Engineer: The starting design is an 85-residue minibinder against small ribosomal subunit protein eS19 from Thermoplasma acidophilum.

Target: MVSVKYVPSDLLINYVSEKLKSEKKIAEPDWSKYVKTGISREKSPVNRDWIYVRAAAMLRKLYINGYLGISRMSSEYGGKVDRGSKRYHAAQGSRSIIRYLFHELEKAGYVQKTPKGRSLSPQGMSLLDNASKDIIKQLAEKDPAFQKFI

Binder: SEEEKEKLLKAALEYVEELMRRLREEFPNVEFDFEEYREELKRFAKRLVERAMRMGSGEEAELWVFIRLYYFYERIVRLAEAAAQ

Backbone model:
């Protein structure tokens, strides 16, 4: 009964990202460390999990939109194409990350190719539906008012 | 339907009263604008019900409303905690 779109996005994305990490569904490539090279010398350990957060966010967008290609998906995370600037490089970097993550999510069985683009597989739909149910169960542990939604 | 909207509003306002009761119990000796936040939460509940009726119905609409009320309440709890310190 509970739809993914009725659960707050940050809760769902964090829950799914932790699951992707704990089950090792996404390979951490060496270049993921270098994505932070433009940041000041002060580093945050929290950013080490960014690839799982991005993957979880991509899964949610596919659930809501049905299907997306690399270009549509990358427009959410990357650069913007602008007249007279080098933003083309930022947009292209974003596309590389999105392409990598689509490939990893396909290998994990959560994403499938279709003629219209990428979409969630039944396994990917189940992952998000179950995550939504688990979040409601956690809310019900904190607040009995949520028990009727289990 | 108007009947479904009224039932949802009643449920939402009852939940607001329960949340505020818990807040007062958790922070019984804190100088805090309980009535002001109660009224704000009630106003928010009314707006949420209007939006929820356009998005869905029944259990989904109620869940959508209750989640947003719960998180607004959590913000109020953080403010009450700060006032207690």
């Amino acid at each position: 009964m509970v739809s993914v779109k009725y659960v707050p996005s940050d809760l769902l994305i964090n829950y799914v990202s932790e699951k992707l990490k704990s089950e090792k569904k996404i390979a951490e490539p060496d270049w993921s460390k270098y994505v932070k090279t433009g940041i000041s010398r002060e580093k945050s350990p929290v950013n080490r999990d960014w690839i799982y957060v991005r993957a979880a966010a991509m899964l949610r967008k596919l659930y809501i939109n049905g299907y997306l290609g690399i270009s549509r998906m990358s427009s959410e995370y990357g650069g913007k194409v602008d007249r007279g600037s080098k933003r083309y490089h930022a947009a292209q970097g974003s596309r590389s990350i999105i392409r990598y993550l689509f490939h990893e999510l396909e290998k994990a069985g959560y994403v499938q190719k279709t003629p219209k683009g990428r979409s969630l597989s039944p396994q990917g739909m189940s992952l998000l539906d179950n995550a939504s149910k688990d979040i409601i169960k956690q809310l019900a542990e904190k607040d009995p008012a949520f028990q009727k939604f289990i | 339907s108007e009947e479904e909207k009224e039932k949802l509003l009643k449920a939402a306002l009852e939940y607001v009263e329960e949340l505020m009761r818990r807040l007062r119990e958790e922070f019984p000796n804190v100088e805090f604008d309980f009535e002001e936040y109660r009224e704000e939460l009630k106003r928010f509940a009314k707006r949420l019900v209007e939006r929820a009726m356009r998005m869905g119905s029944g259990e989904e609409a109620e869940l959508w409303v209750f989640i947003r009320l719960y998180y607004f309440y959590e913000r109020i709890v953080r403010l009450a905690e700060a006032a207690a310190q």

How does it sit?

Analyst: All structures and binding effects here are computed, not measured. The binder's third helix lays Leu63, Phe66, Ile67 and Tyr70 across a hydrophobic target patch including Leu139, Phe146 and Phe149. Binder Met55, Glu60, Trp64 and Arg68 surround target Tyr6, while Tyr15 and Arg22, on the binder's first helix, reach target Asp143.

Engineer: Binder Tyr15 hydrogen-bonds to target Asp143, Arg22 salt-bridges it, Glu36 has no steady contact, and Phe66 touches target Ala145, Phe146 and Phe149. Where does p.Tyr15His/p.Arg22Gln/p.Glu36Lys/p.Phe66Tyr stand relative to the template, our best design so far?

Analyst: Behind it, in the predictions. His15 keeps the hydrogen bond but loses its packing, Gln22 loses the bridge, and Tyr66 leaves target Phe149. Reduced packing may matter, but no mutation is isolated.

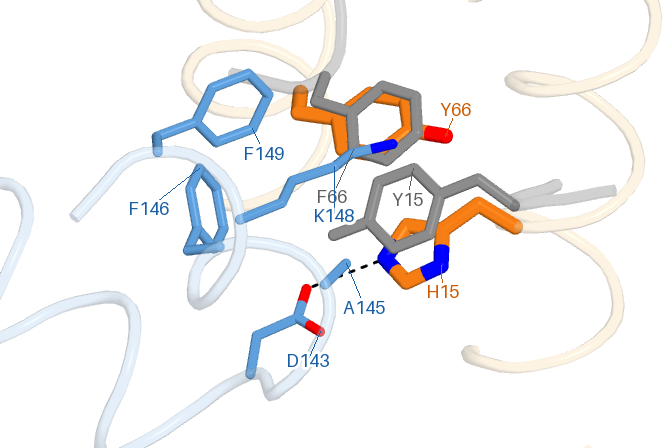
Mutations p.Phe66Tyr/p.Tyr15His near target Asp143 and Phe146, with old side chains gray, new ones orange and target residues blue. Throughout, dashed lines are the polar contacts of just the one model drawn; the description keeps to bonds found in a majority of the models.

Engineer: Is p.Phe66Ile alone, replacing that ring on the hydrophobic patch, predicted to bind more tightly?

Analyst: No, predicted binding is weaker. Ile66 reaches only target Phe146, probably because its short, branched side chain cannot span the patch.

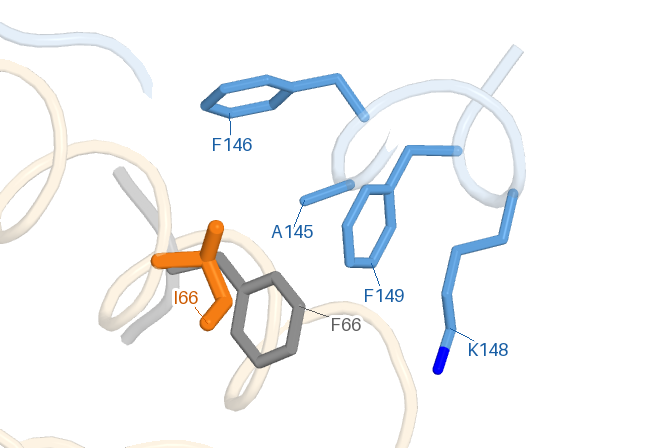
Mutation p.Phe66Ile beside target Ala145, Phe146 and Phe149.

Engineer: Binder Met55 and Trp64 rest against target Tyr6, and Arg68 hydrogen-bonds to its backbone. Should we expect improvement from p.Met55Leu/p.Trp64Tyr/p.Arg68His?

Analyst: No, expect no meaningful change. Leu55 and Tyr64 preserve the Tyr6 contacts, while His68 trades the hydrogen bond for packing against target Pro8, perhaps an even exchange.

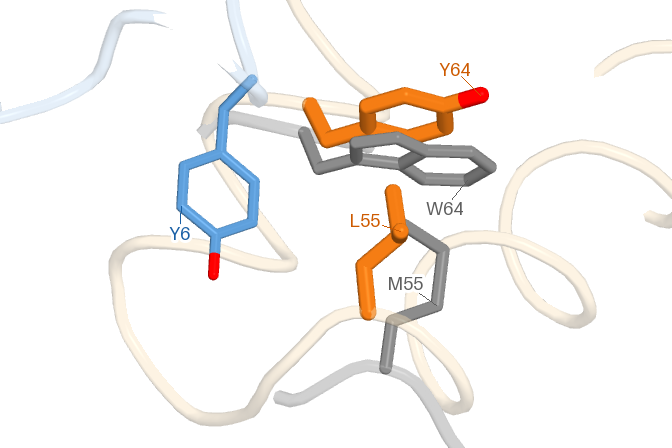
Mutations p.Met55Leu/p.Trp64Tyr around target Tyr6.

Engineer: Would p.Arg38Lys/p.Leu48Ala/p.Met55Glu/p.Phe66Leu be expected to raise or lower binding? The first two positions, on the second helix, lack steady target contacts; the others meet target Tyr6 and the patch.

Analyst: Neither, according to the predictions. Glu55 loses its packing but keeps the backbone hydrogen bond, which needs no particular side chain. Leu66 retains both target phenylalanines, which may be why it is tolerated here.

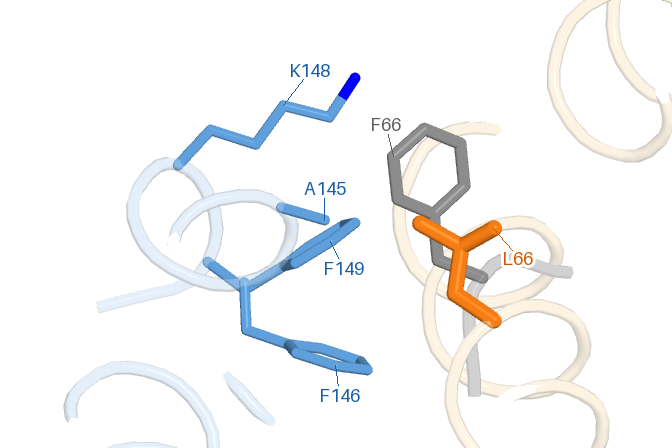
Mutation p.Phe66Leu beside target Phe146 and Phe149.

Engineer: Binder Ile67 touches target Pro8, Leu139 and Phe146. Where does p.Tyr15His/p.Met55Glu/p.Phe66Tyr/p.Ile67Val stand?

Analyst: Level with the template, as modelled. Val67 loses target Leu139, and Glu55 only grazes the target. However, His15 and Tyr66 now keep target Ala145 and Phe149 respectively, and binder Arg22 gains a hydrogen bond to the backbone of target Lys142, possibly compensating.

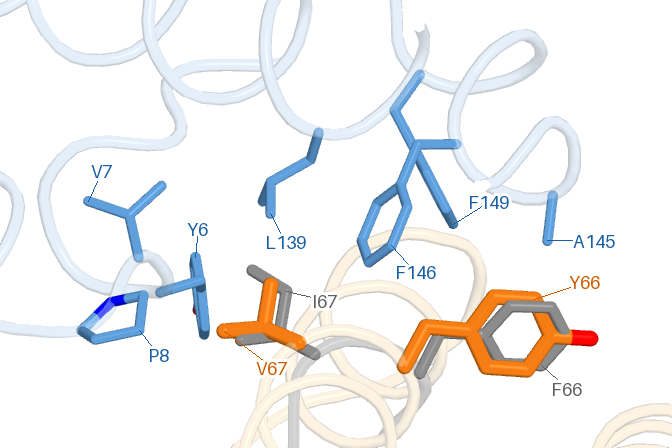
Mutations p.Ile67Val/p.Phe66Tyr near target Pro8, Leu139 and Phe146.

Engineer: Binder Gly56, in a loop, brushes target Tyr6, while Glu60 and Arg68 hydrogen-bond to it. Is p.Gly56Trp/p.Glu60Met/p.Arg68Met predicted to bind more tightly?

Analyst: No, computed binding is essentially unchanged. Trp56 meets target Lys5 and Tyr6, Met60 meets target Met1, Val2 and Tyr6, and Met68 meets target Pro8. Added nonpolar contact may offset the lost hydrogen bonds.

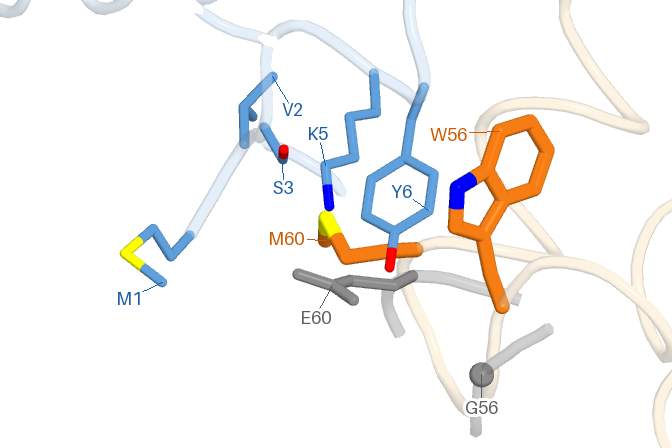
Mutations p.Glu60Met/p.Gly56Trp near target Met1, Lys5 and Tyr6.

Engineer: If we introduce p.Arg22His, replacing the arginine that salt-bridges target Asp143, should the binder improve?

Analyst: Yes, improvement is expected, and this becomes the template. His22 has no steady target contact, and binder Glu18 now sits near the like-charged Asp143. Binder Glu59 gains target Met1 and Phe66 gains target Lys148, but the contacts do not clearly explain the result.

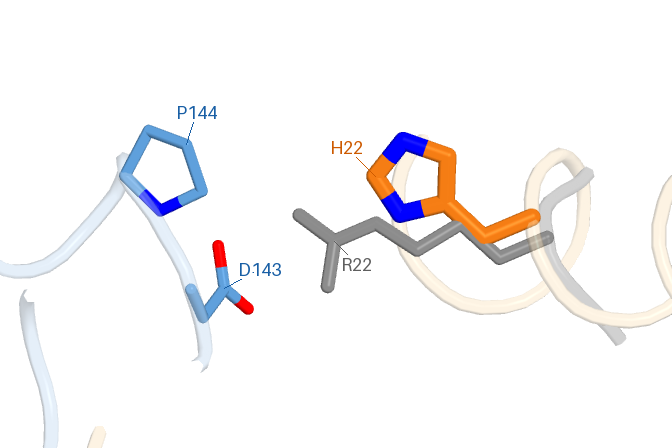
Mutation p.Arg22His near target Asp143 and Pro144.

Engineer: Binder Leu63, Phe66 and Tyr70 all press against target Phe146 and its neighbours. Would p.Leu63Ile/p.Phe66Asp/p.Tyr70Asp be expected to raise or lower binding?

Analyst: Lower it sharply, the predictions say. The binder cannot be placed reliably, so its new contacts are unknown. Burying two carboxylates against a hydrophobic surface is probably costly, though the three mutations are not separated.

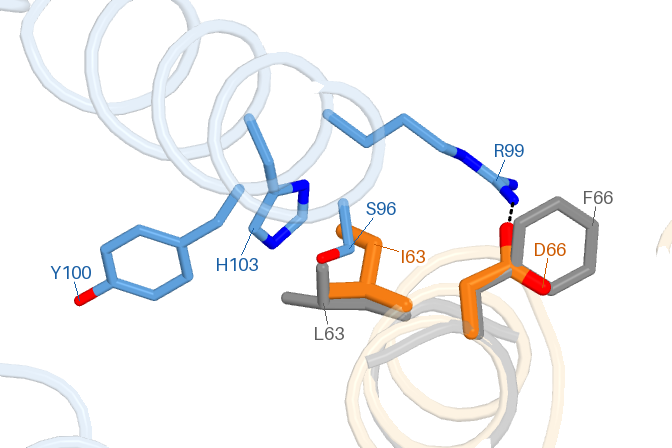
Mutations p.Leu63Ile/p.Phe66Asp, with the old binder overlaid on the new pose, near target Arg99, Tyr100 and His103.

Engineer: Binder Glu59 touches target Met1, Trp64 touches target Tyr6, and Phe66 covers the patch. Where does p.Glu59Asp/p.Trp64Phe/p.Phe66Tyr stand?

Analyst: Ahead in predicted binding, so all three carry forward. Asp59 adds target Phe149, both new rings keep their predecessors' partners, and binder Glu62 gains packing against target Lys148. The fit may be snugger, but no single mutation earns the credit.

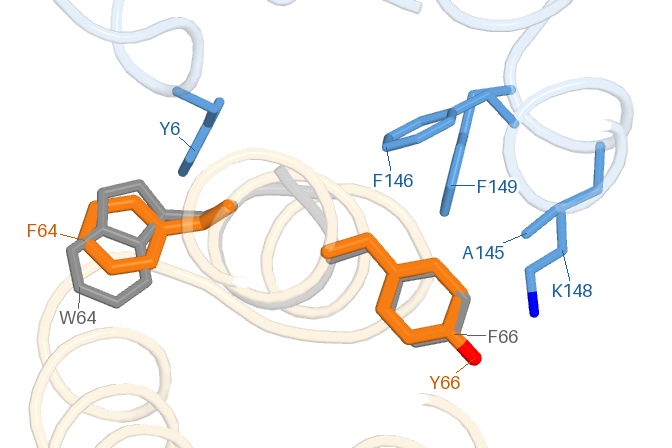
Mutations p.Phe66Tyr/p.Trp64Phe near target Tyr6, Phe146 and Phe149.

Engineer: Binder Lys7 has no steady partner, Glu18 lies near target Asp143, and Phe64 rests on target Tyr6. Is p.Lys7Glu/p.Glu18Thr/p.Phe64Tyr predicted to bind more tightly?

Analyst: No, modelled binding is weaker. Thr18 removes the like-charge pairing and Tyr64 still touches Tyr6, but binder Glu60 loses its hydrogen bond there, and Asp59 and Glu62 lose some packing. Those indirect losses may contribute.

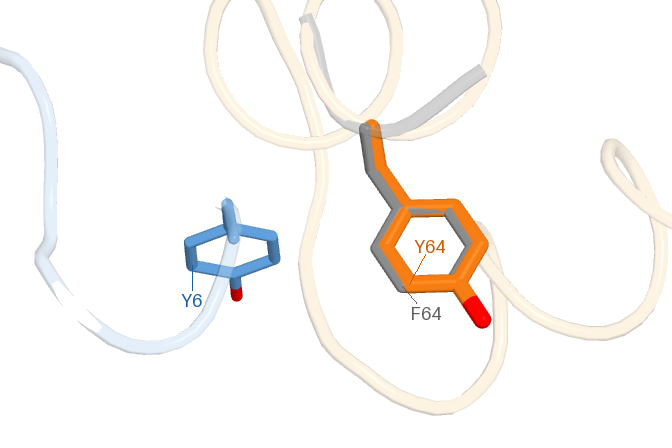
Mutation p.Phe64Tyr beside target Tyr6.

Engineer: Binder Leu19 grazes target Asp143, Glu60 hydrogen-bonds to target Tyr6, and Glu62 salt-bridges target Lys148. Should p.Leu19Arg/p.Glu60Phe/p.Glu62Trp improve things?

Analyst: No, expect a large decline. Phe60 spreads over the target's N-terminus and Trp62 lies against target Lys148 and Phe149, but both polar links vanish, as does binder Met55's backbone hydrogen bond. Bulky rings may disturb the seating around Tyr6; Arg19, still scarcely in contact, could also unsettle the binder's fold.

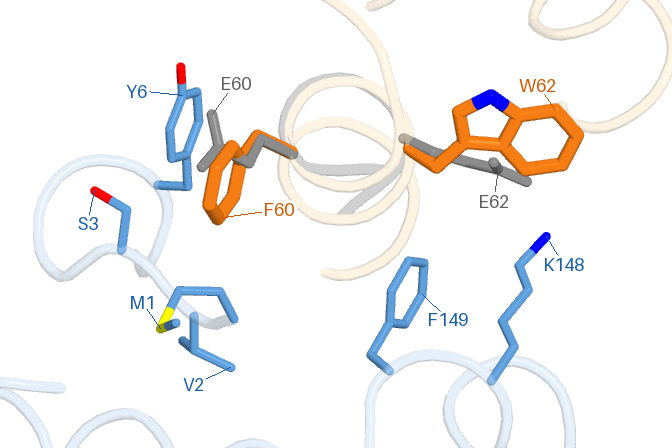
Mutations p.Glu60Phe/p.Glu62Trp near target Tyr6, Lys148 and Phe149.

Engineer: Would p.Glu14Ala/p.Glu18Thr/p.Ile67Ser be expected to raise or lower binding? Binder Glu14 has no steady contact, Glu18 neighbours target Asp143, and Ile67 touches target Val7, Pro8, Leu139 and Phe146.

Analyst: It is predicted to lower it. Ser67 loses Val7 and Leu139, and a small polar group probably suits this greasy spot poorly. Both variants containing Thr18 decline, though, so that mutation may share the blame.

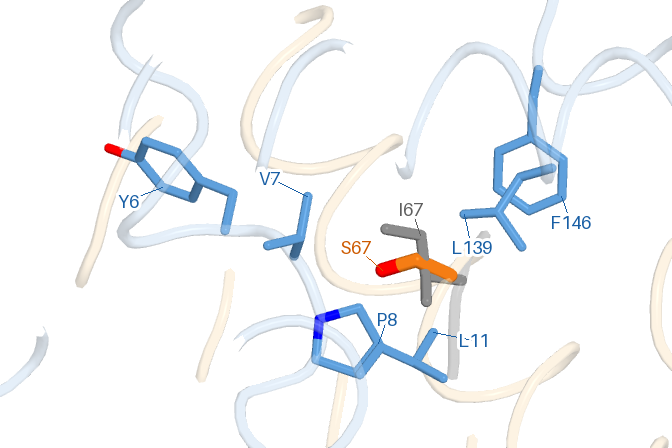
Mutation p.Ile67Ser among target Val7, Pro8, Leu139 and Phe146.

Engineer: Binder Glu62 lies against target Lys148 and Phe149, salt-bridging the lysine. Where does p.Glu62Leu stand?

Analyst: Level with the template in predicted binding. Leu62 touches both without the bridge, suggesting that nonpolar contact can substitute for it.

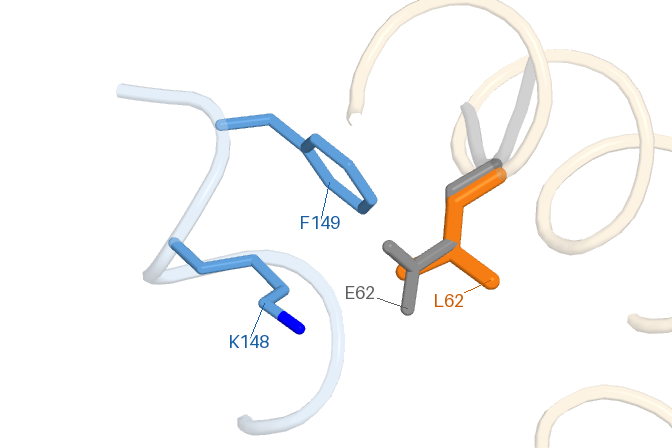
Mutation p.Glu62Leu beside target Lys148 and Phe149.

Engineer: Binder Tyr71 touches target Leu11 and Leu139, Met55 and Phe64 meet target Tyr6, and Glu62 still has its bridge. Is p.Met55Leu/p.Glu62Leu/p.Phe64Tyr/p.Tyr71Val expected to bind more tightly?

Analyst: Yes, predicted binding is slightly tighter, making it the template. Leu55 keeps the backbone hydrogen bond, Leu62 and Tyr64 keep their packing, and Val71 merely brushes Leu11. Binder Glu74 gains a salt bridge to target Lys142, which may outweigh the lost contacts.

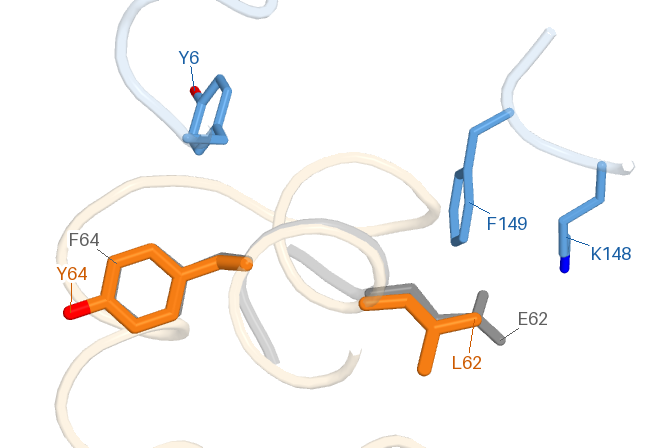
Mutations p.Glu62Leu/p.Phe64Tyr near target Tyr6, Lys148 and Phe149.

Engineer: Which design is best overall?

Analyst: That variant: SEEEKEKLLKAALEYVEELMRHLREEFPNVEFDFEEYREELKRFAKRLVERAMRLGSGDEALLYVYIRLYVFYERIVRLAEAAAQ

Relative to the start, it carries p.Arg22His/p.Met55Leu/p.Glu59Asp/p.Glu62Leu/p.Trp64Tyr/p.Phe66Tyr/p.Tyr71Val. Its predicted binding is far better, with a confidently modelled interface.

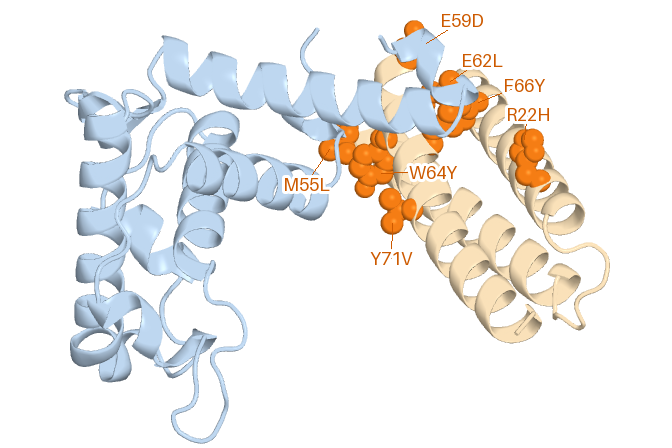
The final complex, target pale blue and binder pale orange, with side chains that differ from the start as orange spheres.

Engineer: What does this target want from a binder?

Analyst: The predictions favor a hydrophobic third-helix face against target Leu139, Phe146 and Phe149: aliphatic side chains at binder positions 63 and 67, and aromatic rings at 66 and 70. Around target Tyr6, they favor a ring at binder position 64 and hydrogen bonds from Glu60, Arg68 and the backbone of 55, although packing can sometimes substitute. Binder Tyr15 holds target Asp143, while the salt bridges from 22 and 62 appear dispensable, with histidine preferred to arginine at 22. They argue against isoleucine at 66 and, on evidence from combined mutations only, against aspartates at 66 and 70, serine at 67, and bulky rings at 60 and 62 alongside arginine at 19.